The target is the Type I restriction enzyme R protein N-terminal domain-containing protein from Cyanophyceae.

Target sequence (possibly a single domain): MQARNLEDVDFPDFVALDKDRQVILIAEVQGFPFDFKTKRAKENAISQLSDYLQAAKTLIPFAMLVDVEKIMIFKWDGKHLSEPILCLNTPDVLSHYEPEFSNKKIYNLYFRGLTEAWLRDLAYHWKLEIPPFTKKMANIGLLQLLEDGTTQAY

Starting minibinder: SLEERKKKEYLELLVVSVKYARENKLSYRRTVKGLAAVAVSIVDELSYEGAKEVLIEFAENNEEFLEDIIDALRLIEEDDLADELEEYFAGR

In silico complex, binder last:
């Protein structure tokens, strides 16, 4: 029998932390079987990110929503979540960490791990000298916060 | 028909989703969020009655997730469907 915990805090799938361990980005990933199918499902996920950012005790400047097709990055100003400030094709990023990305179902927990692998590579270069889209991540100001940081899953 | 094919596909997706949740010991909250993502697609791609039929059939065969799917519907503001499920299963 699974215990019901109605008072659990709504946690994102993972967060990114800067070098001082401050949360700088929250992320939601939608892998199989929870991948979104419609525009409404995507809008609902964005609304849930906004609700989390509004409820957070600190200002978290970035949010990210990931499905098997798109990585969307948003800016939070303390009141409103922006339109996406960067939109990348997920296979163009995550195929560097899972070469069979486009050829198999990616289950949600593994998908989270792949997305973290990319952000950690940007942070401390565990795999690639220049991880995918480093320049674009620098252009939006996110790379600078990620440097020497890490991620934390919930 | 196209709608009957979609109903079968979404029913299978719900079943796979709760199997995944059980196998990976997802918390209640994460299970509800996952089911909500599937439920939005069901509501968007099926008629109201078709969505209701899929959800009732799912819950009849997966009763341990009845509260989860009801909460998922309320999370996406489909309160009419949530009420119908509650009424359907309260009468049993």
């Amino acid at each position: 029998m699974q215990a019901r915990n109605l008072e659990d805090v709504d946690f994102p799938d993972f967060v990114a932390l800067d070098k001082d361990r401050q949360v700088i980005l929250i992320a939601e990933v939608q892998g199989f079987p929870f991948d979104f199918k419609t525009k409404r499902a995507k809008e609902n996920a964005i609304s849930q990110l906004s609700d989390y950012l509004q409820a957070a005790k600190t200002l978290i400047p970035f949010a990210m929503l990931v499905d098997v097709e798109k990585i969307m990055i948003f800016k939070w100003d303390g009141k409103h979540l922006s339109e996406p400030i960067l939109c990348l094709n997920t296979p163009d990023v995550l195929s560097h960490y899972e070469p069979e990305f486009s050829n198999k179902k990616i289950y949600n927990l593994y998908f989270r791990g792949l997305t973290e692998a990319w952000l950690r590579d940007l942070a401390y270069h565990w795999k690639l000298e220049i991880p995918p889209f480093t320049k674009k991540m620098a252009n939006i100001g996110l790379l600078q916060l990620l440097e020497d940081g890490t991620t934390q899953a919930y | 028909s196209l709608e009957e094919r979609k109903k079968k596909e979404y029913l299978e997706l719900l079943v796979v989703s709760v199997k995944y949740a059980r196998e990976n010991k997802l918390s209640y909250r994460r299970t509800v969020k996952g089911l909500a993502a599937v439920a939005v697609s069901i509501v968007d791609e099926l008629s109201y009655e078709g969505a209701k039929e899929v959800l009732i059939e799912f819950a009849e065969n997966n009763e341990e997730f009845l509260e989860d799917i009801i909460d998922a519907l309320r999370l996406i503001e489909e309160d009419d469907l949530a009420d119908e499920l509650e009424e359907y299963f309260a009468g049993r």

All structures and binding effects here are predictions from modelled interfaces, not measurements.

## Design 1: L26K

L26K gives a predicted loss against the starting binder, our first template. Loop residue L26 rests against target F34 and hydrogen-bonds to target Q2 through its backbone. With lysine, the model finds no convincing complex, possibly because a charge is a poor neighbour for that hydrophobic patch.

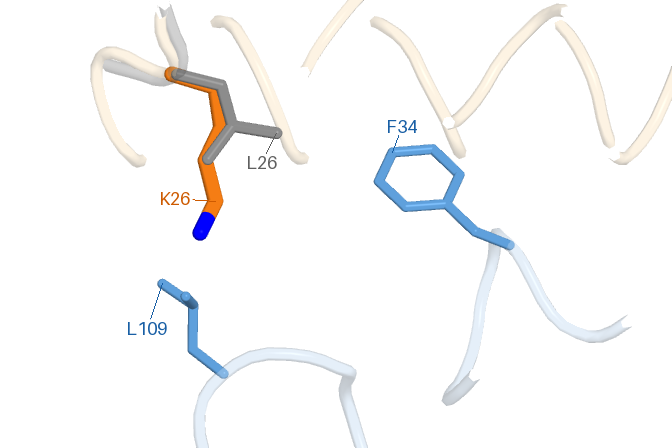
L26K near target F34 and L109, with the old side chain gray, the new one orange and target residues blue. Dashes in these pictures mark polar contacts in a single prediction; the text follows the consensus of the predictions, so the two can differ.

## Design 2: K33I

K33I makes binding less likely, by the model. K33, on helix 2, forms a salt bridge with target E28. Isoleucine cannot replace it, and the docking becomes uncertain, suggesting that the charge pair helps position the binder.

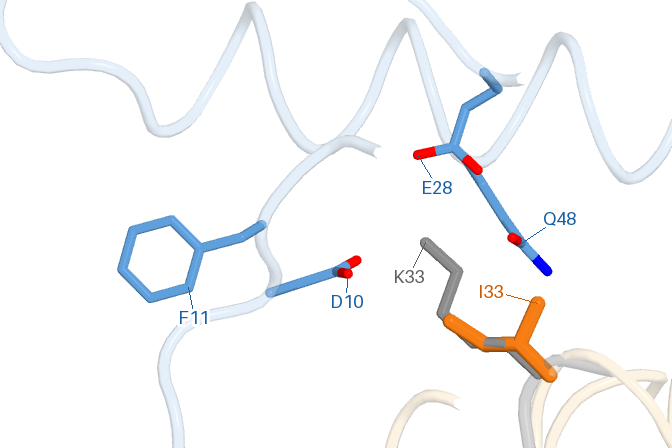
K33I with target D10, F11, E28 and Q48.

## Design 3: Y28K

Y28K leaves predicted binding about the same, so the template stays. This helix 2 tyrosine lies against target R4, while lysine finds no lasting partner. That contact appears dispensable.

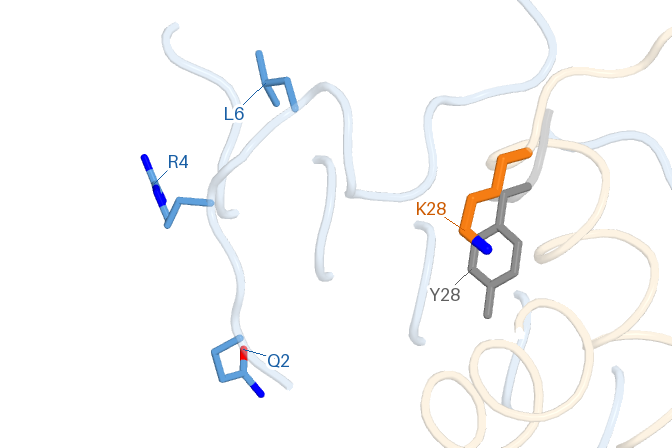
Y28K beside target Q2, R4 and L6.

## Design 4: S41N

S41N brings a predicted gain and joins the template. The helix 2 serine simply touches target K37. Asparagine keeps that contact and hydrogen-bonds to the backbone of target D35 and K37, probably because its amide reaches farther than a serine hydroxyl. Binder A37 also settles against target F34.

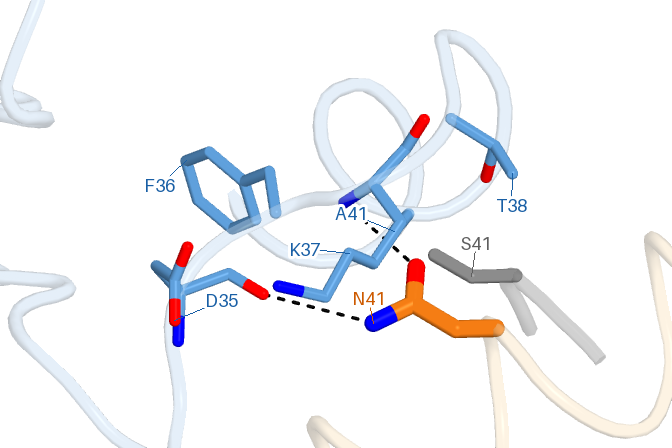
S41N among target D35, F36, K37, T38 and A41.

## Design 5: L13F

With L13F, the predicted loss is large. L13, on helix 1, fits against target F32 and P33, whereas the mutant cannot be placed reliably. Phenylalanine is still hydrophobic, so its bulkier, rigid ring is the likely problem.

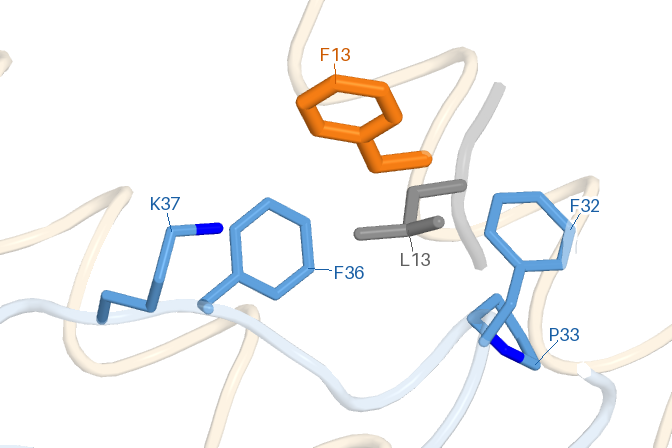
L13F near target F32, P33, F36 and K37.

## Design 6: E77L

E77L comes out as a predicted loss. Neither side chain at this loop position holds a target contact. Elsewhere, binder R29 gains a salt bridge to target D8 and binder N41 gains hydrogen bonds to target T38, so the contacts do not explain the result.

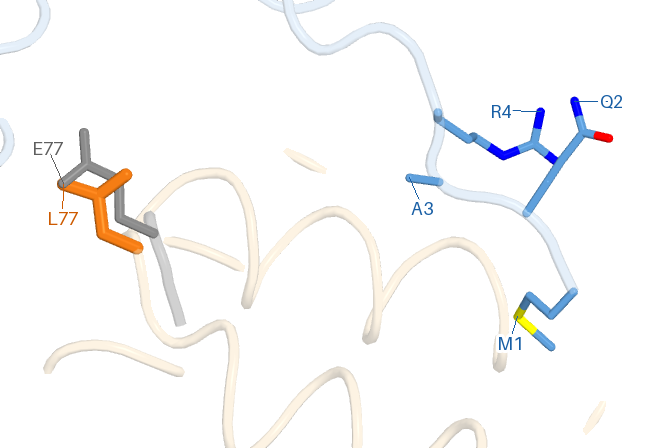
E77L with target M1, Q2, A3 and R4.

## Design 7: V38W

The V38W mutant is far less likely to bind, by the model. V38, on helix 2, touches target F34. Tryptophan leaves no dependable binding mode, plausibly because its indole crowds a space suited to valine.

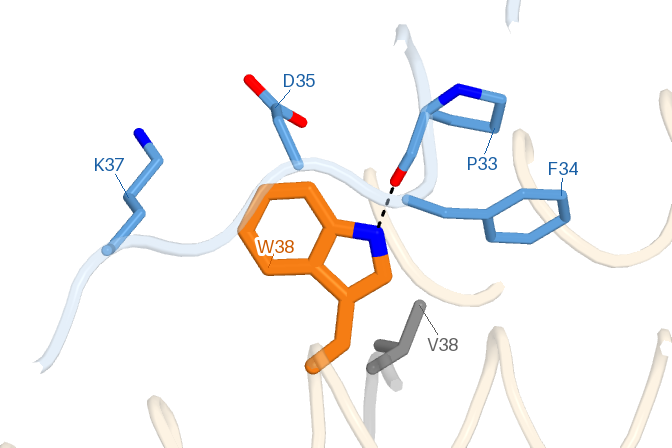
V38W beside target P33, F34, D35 and K37.

## Design 8: E77Q

E77Q is neutral in the prediction and is not kept. Like glutamate, glutamine has no stable target partner here. Set beside the leucine result, this suggests that the loop can spare the charge but prefers a polar residue.

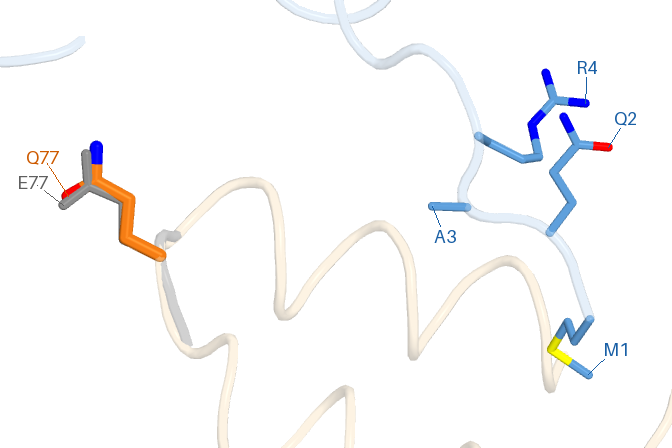
E77Q near target M1, Q2, A3 and R4.

## Design 9: R30K

R30K produces a predicted loss. On helix 2, R30 forms a salt bridge with target D13 and hydrogen-bonds to the backbone of target D13 and Y154, although it sits near the target's positive R112. Lysine retains only the salt bridge, while the backbone of binder I76 picks up a hydrogen bond to target R40. The missing arginine hydrogen bonds may contribute, but this swap alone does not show that they are required.

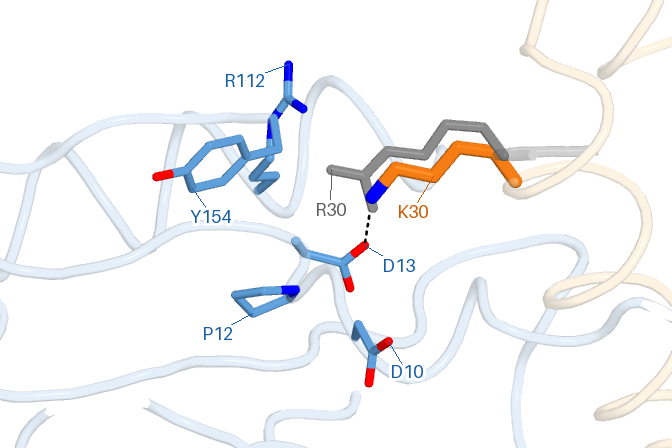
R30K among target D10, P12, D13, R112 and Y154.

## Design 10: V15T

Predicted binding is essentially unchanged by V15T, and valine stays. The mutation trades a methyl for a hydroxyl on helix 1, and neither residue consistently reaches the target. Binder D71 gains a contact with target R4, without evident benefit.

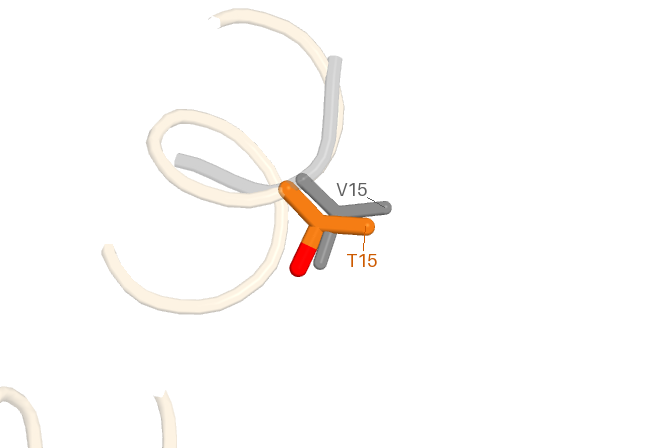
V15T, with no target residue close enough to draw.

## Design 11: E45Y

E45Y causes a large predicted loss. E45, on helix 2, leans on target T38, and with tyrosine the model cannot settle on a complex. Either the added bulk or the missing negative charge could be responsible.

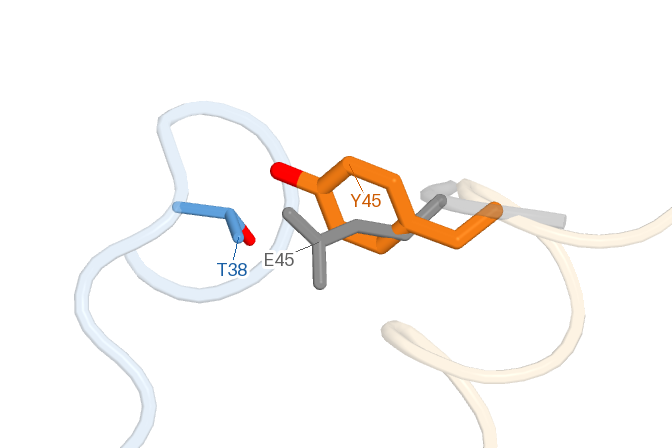
E45Y beside target T38.

## Design 12: R30L

R30L is about as likely to bind as the template, by the model, and is not adopted. Leucine gives up arginine's salt bridge and hydrogen bonds and only grazes target D13, F34, L109 and R112. Binder Y20 gains a hydrogen bond to the backbone of target N108, while binder N24 loses touch with target L109.

Arginine's polar contacts therefore look replaceable. Perhaps leucine offsets their loss by removing repulsion from target R112, whereas lysine sheds the hydrogen bonds but keeps the positive charge.

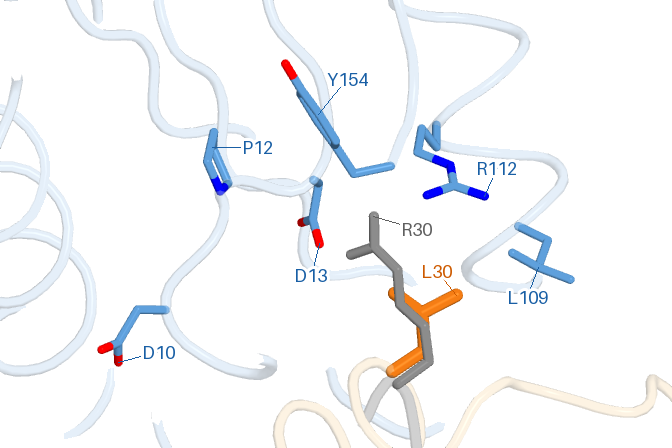
R30L with target D13, L109, R112 and Y154.

## Design 13: E77N

E77N makes no appreciable predicted difference, so E77 remains. Asparagine also stays out of the interface, and binder L13 loses its contact with target P33 at no apparent cost. Again, this loop tolerates a polar replacement.

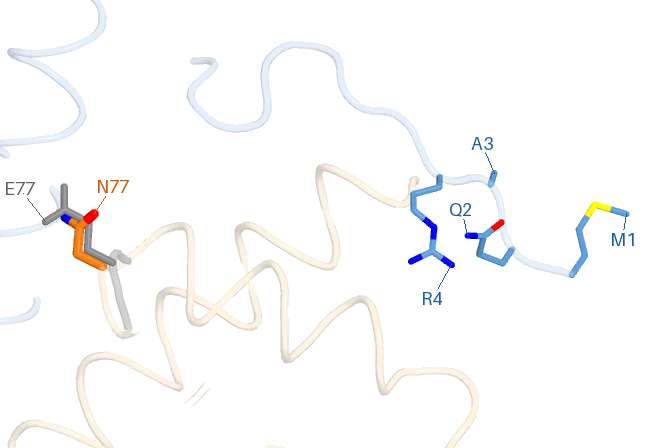
E77N alongside target M1, Q2, A3 and R4.

## Design 14: A37T

A37T yields a predicted gain and is carried forward with S41N. Alanine at this helix 2 position touches target F34, while threonine reaches both F34 and F36. A modest increase in size seems to fill space beside the rings without crowding them.

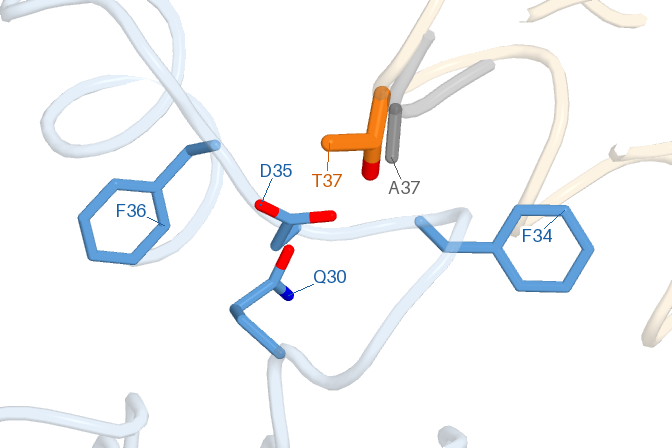
A37T near target Q30, F34, D35 and F36.

## Design 15: Y20T

Y20T makes binding much less likely, by the model. From helix 1, Y20 spans target P33, F34, Y107, N108 and L109, and hydrogen-bonds to the L109 backbone. The mutant has no well-defined placement, probably because threonine is too short to bridge these separate stretches of the target.

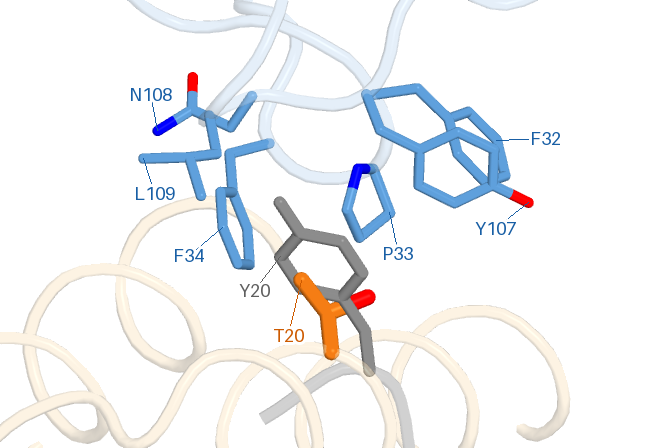
Y20T among target F32, P33, F34, Y107, N108 and L109.

## Design 16: I76H

With I76H, the design is more likely to bind, by the model, and becomes the template. The helix 4 isoleucine only brushes target R40 and N44. Histidine sits against N44 and hydrogen-bonds to it, so a polar ring appears to suit that amide. Binder V38 also regains contact with target F34, while binder D71 loses contact with target L6.

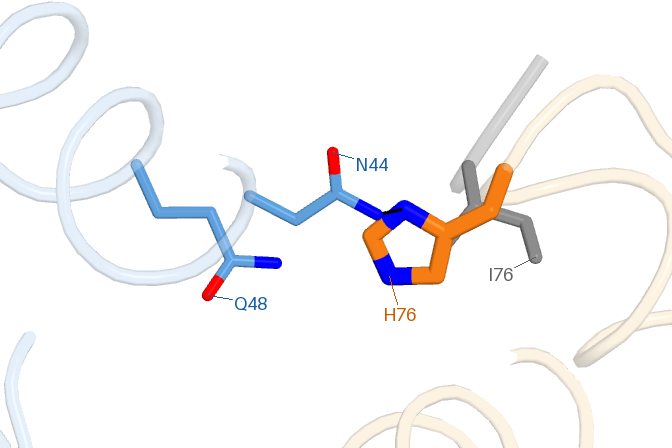
I76H beside target N44 and Q48.

## Design 17: S17M

S17M leads to a large predicted loss. S17, on helix 1, tucks against target P33 and F34. No credible complex emerges with methionine, whose length may keep the helix from approaching this target loop.

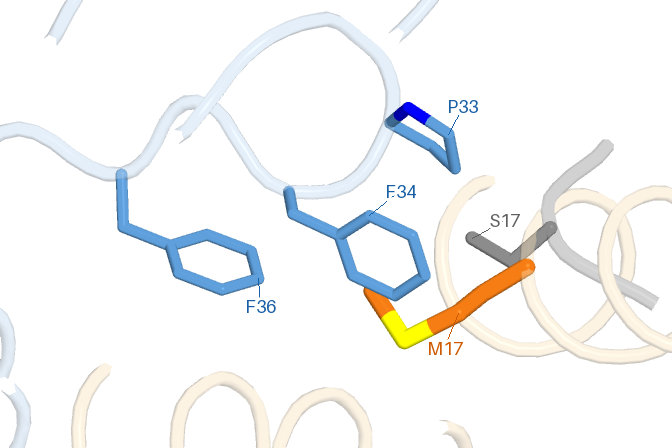
S17M with target P33, F34 and F36.

## Design 18: H76L

For H76L, the model predicts a large loss. Leucine drops the hydrogen bond and packing with target N44, leaving a hydrogen bond from its own backbone to target R40. Binder V38 and N41 lose their packing against target F34 and F36, respectively.

New links from binder R29 to target D10 and from binder N41 to the target T38 backbone do not compensate. Both isoleucine and leucine trail histidine, which supports a preference for a hydrogen-bonding side chain here.

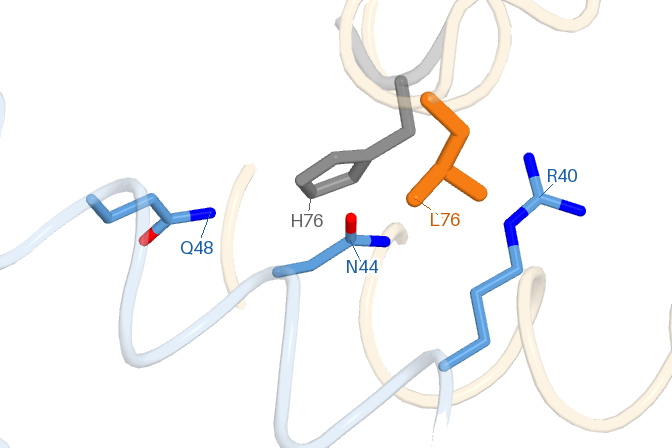
H76L near target R40, N44 and Q48.

## What this target wants

The best design overall is S41N+A37T+I76H, with a confidently modelled interface and a large predicted gain over the start.

Final sequence: SLEERKKKEYLELLVVSVKYARENKLSYRRTVKGLATVAVNIVDELSYEGAKEVLIEFAENNEEFLEDIIDALRLHEEDDLADELEEYFAGR

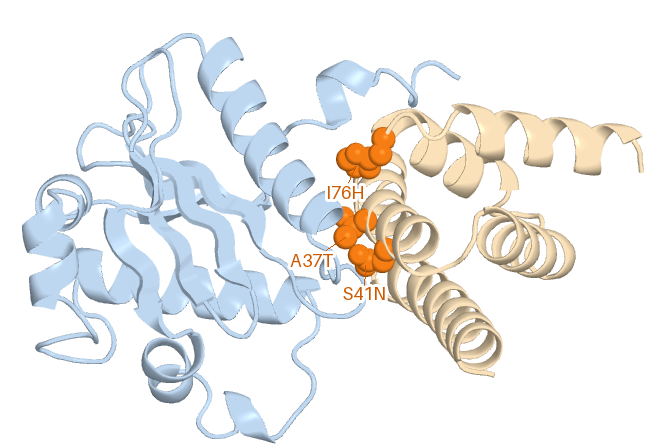
The final complex, with the target pale blue, the binder pale orange and side chains that differ from the start as orange spheres.

The predictions favor a close fit around the target's aromatic F32–F36 loop. On the binder, that means aliphatic L13, L26 and V38, a small residue at 17, threonine at 37, and Y20 reaching across to target L109.

Around that patch, they favor matched polar groups: binder K33 pairing with target E28 and D13, binder N41 bonding to the target loop's backbone, and binder H76 meeting target N44. Binder E45 is worth keeping against target T38. Binder D44 and E78 form salt bridges with target R40, though no mutation tests them.

The model disfavors extra bulk at binder positions 13, 17, 38 and 45, a short side chain at 20, lysine at 26 or 30, and aliphatic residues at 33, 76 or 77. It tolerates threonine at 15, lysine at 28, leucine at 30 and amides at 77, with no predicted gain from any of them.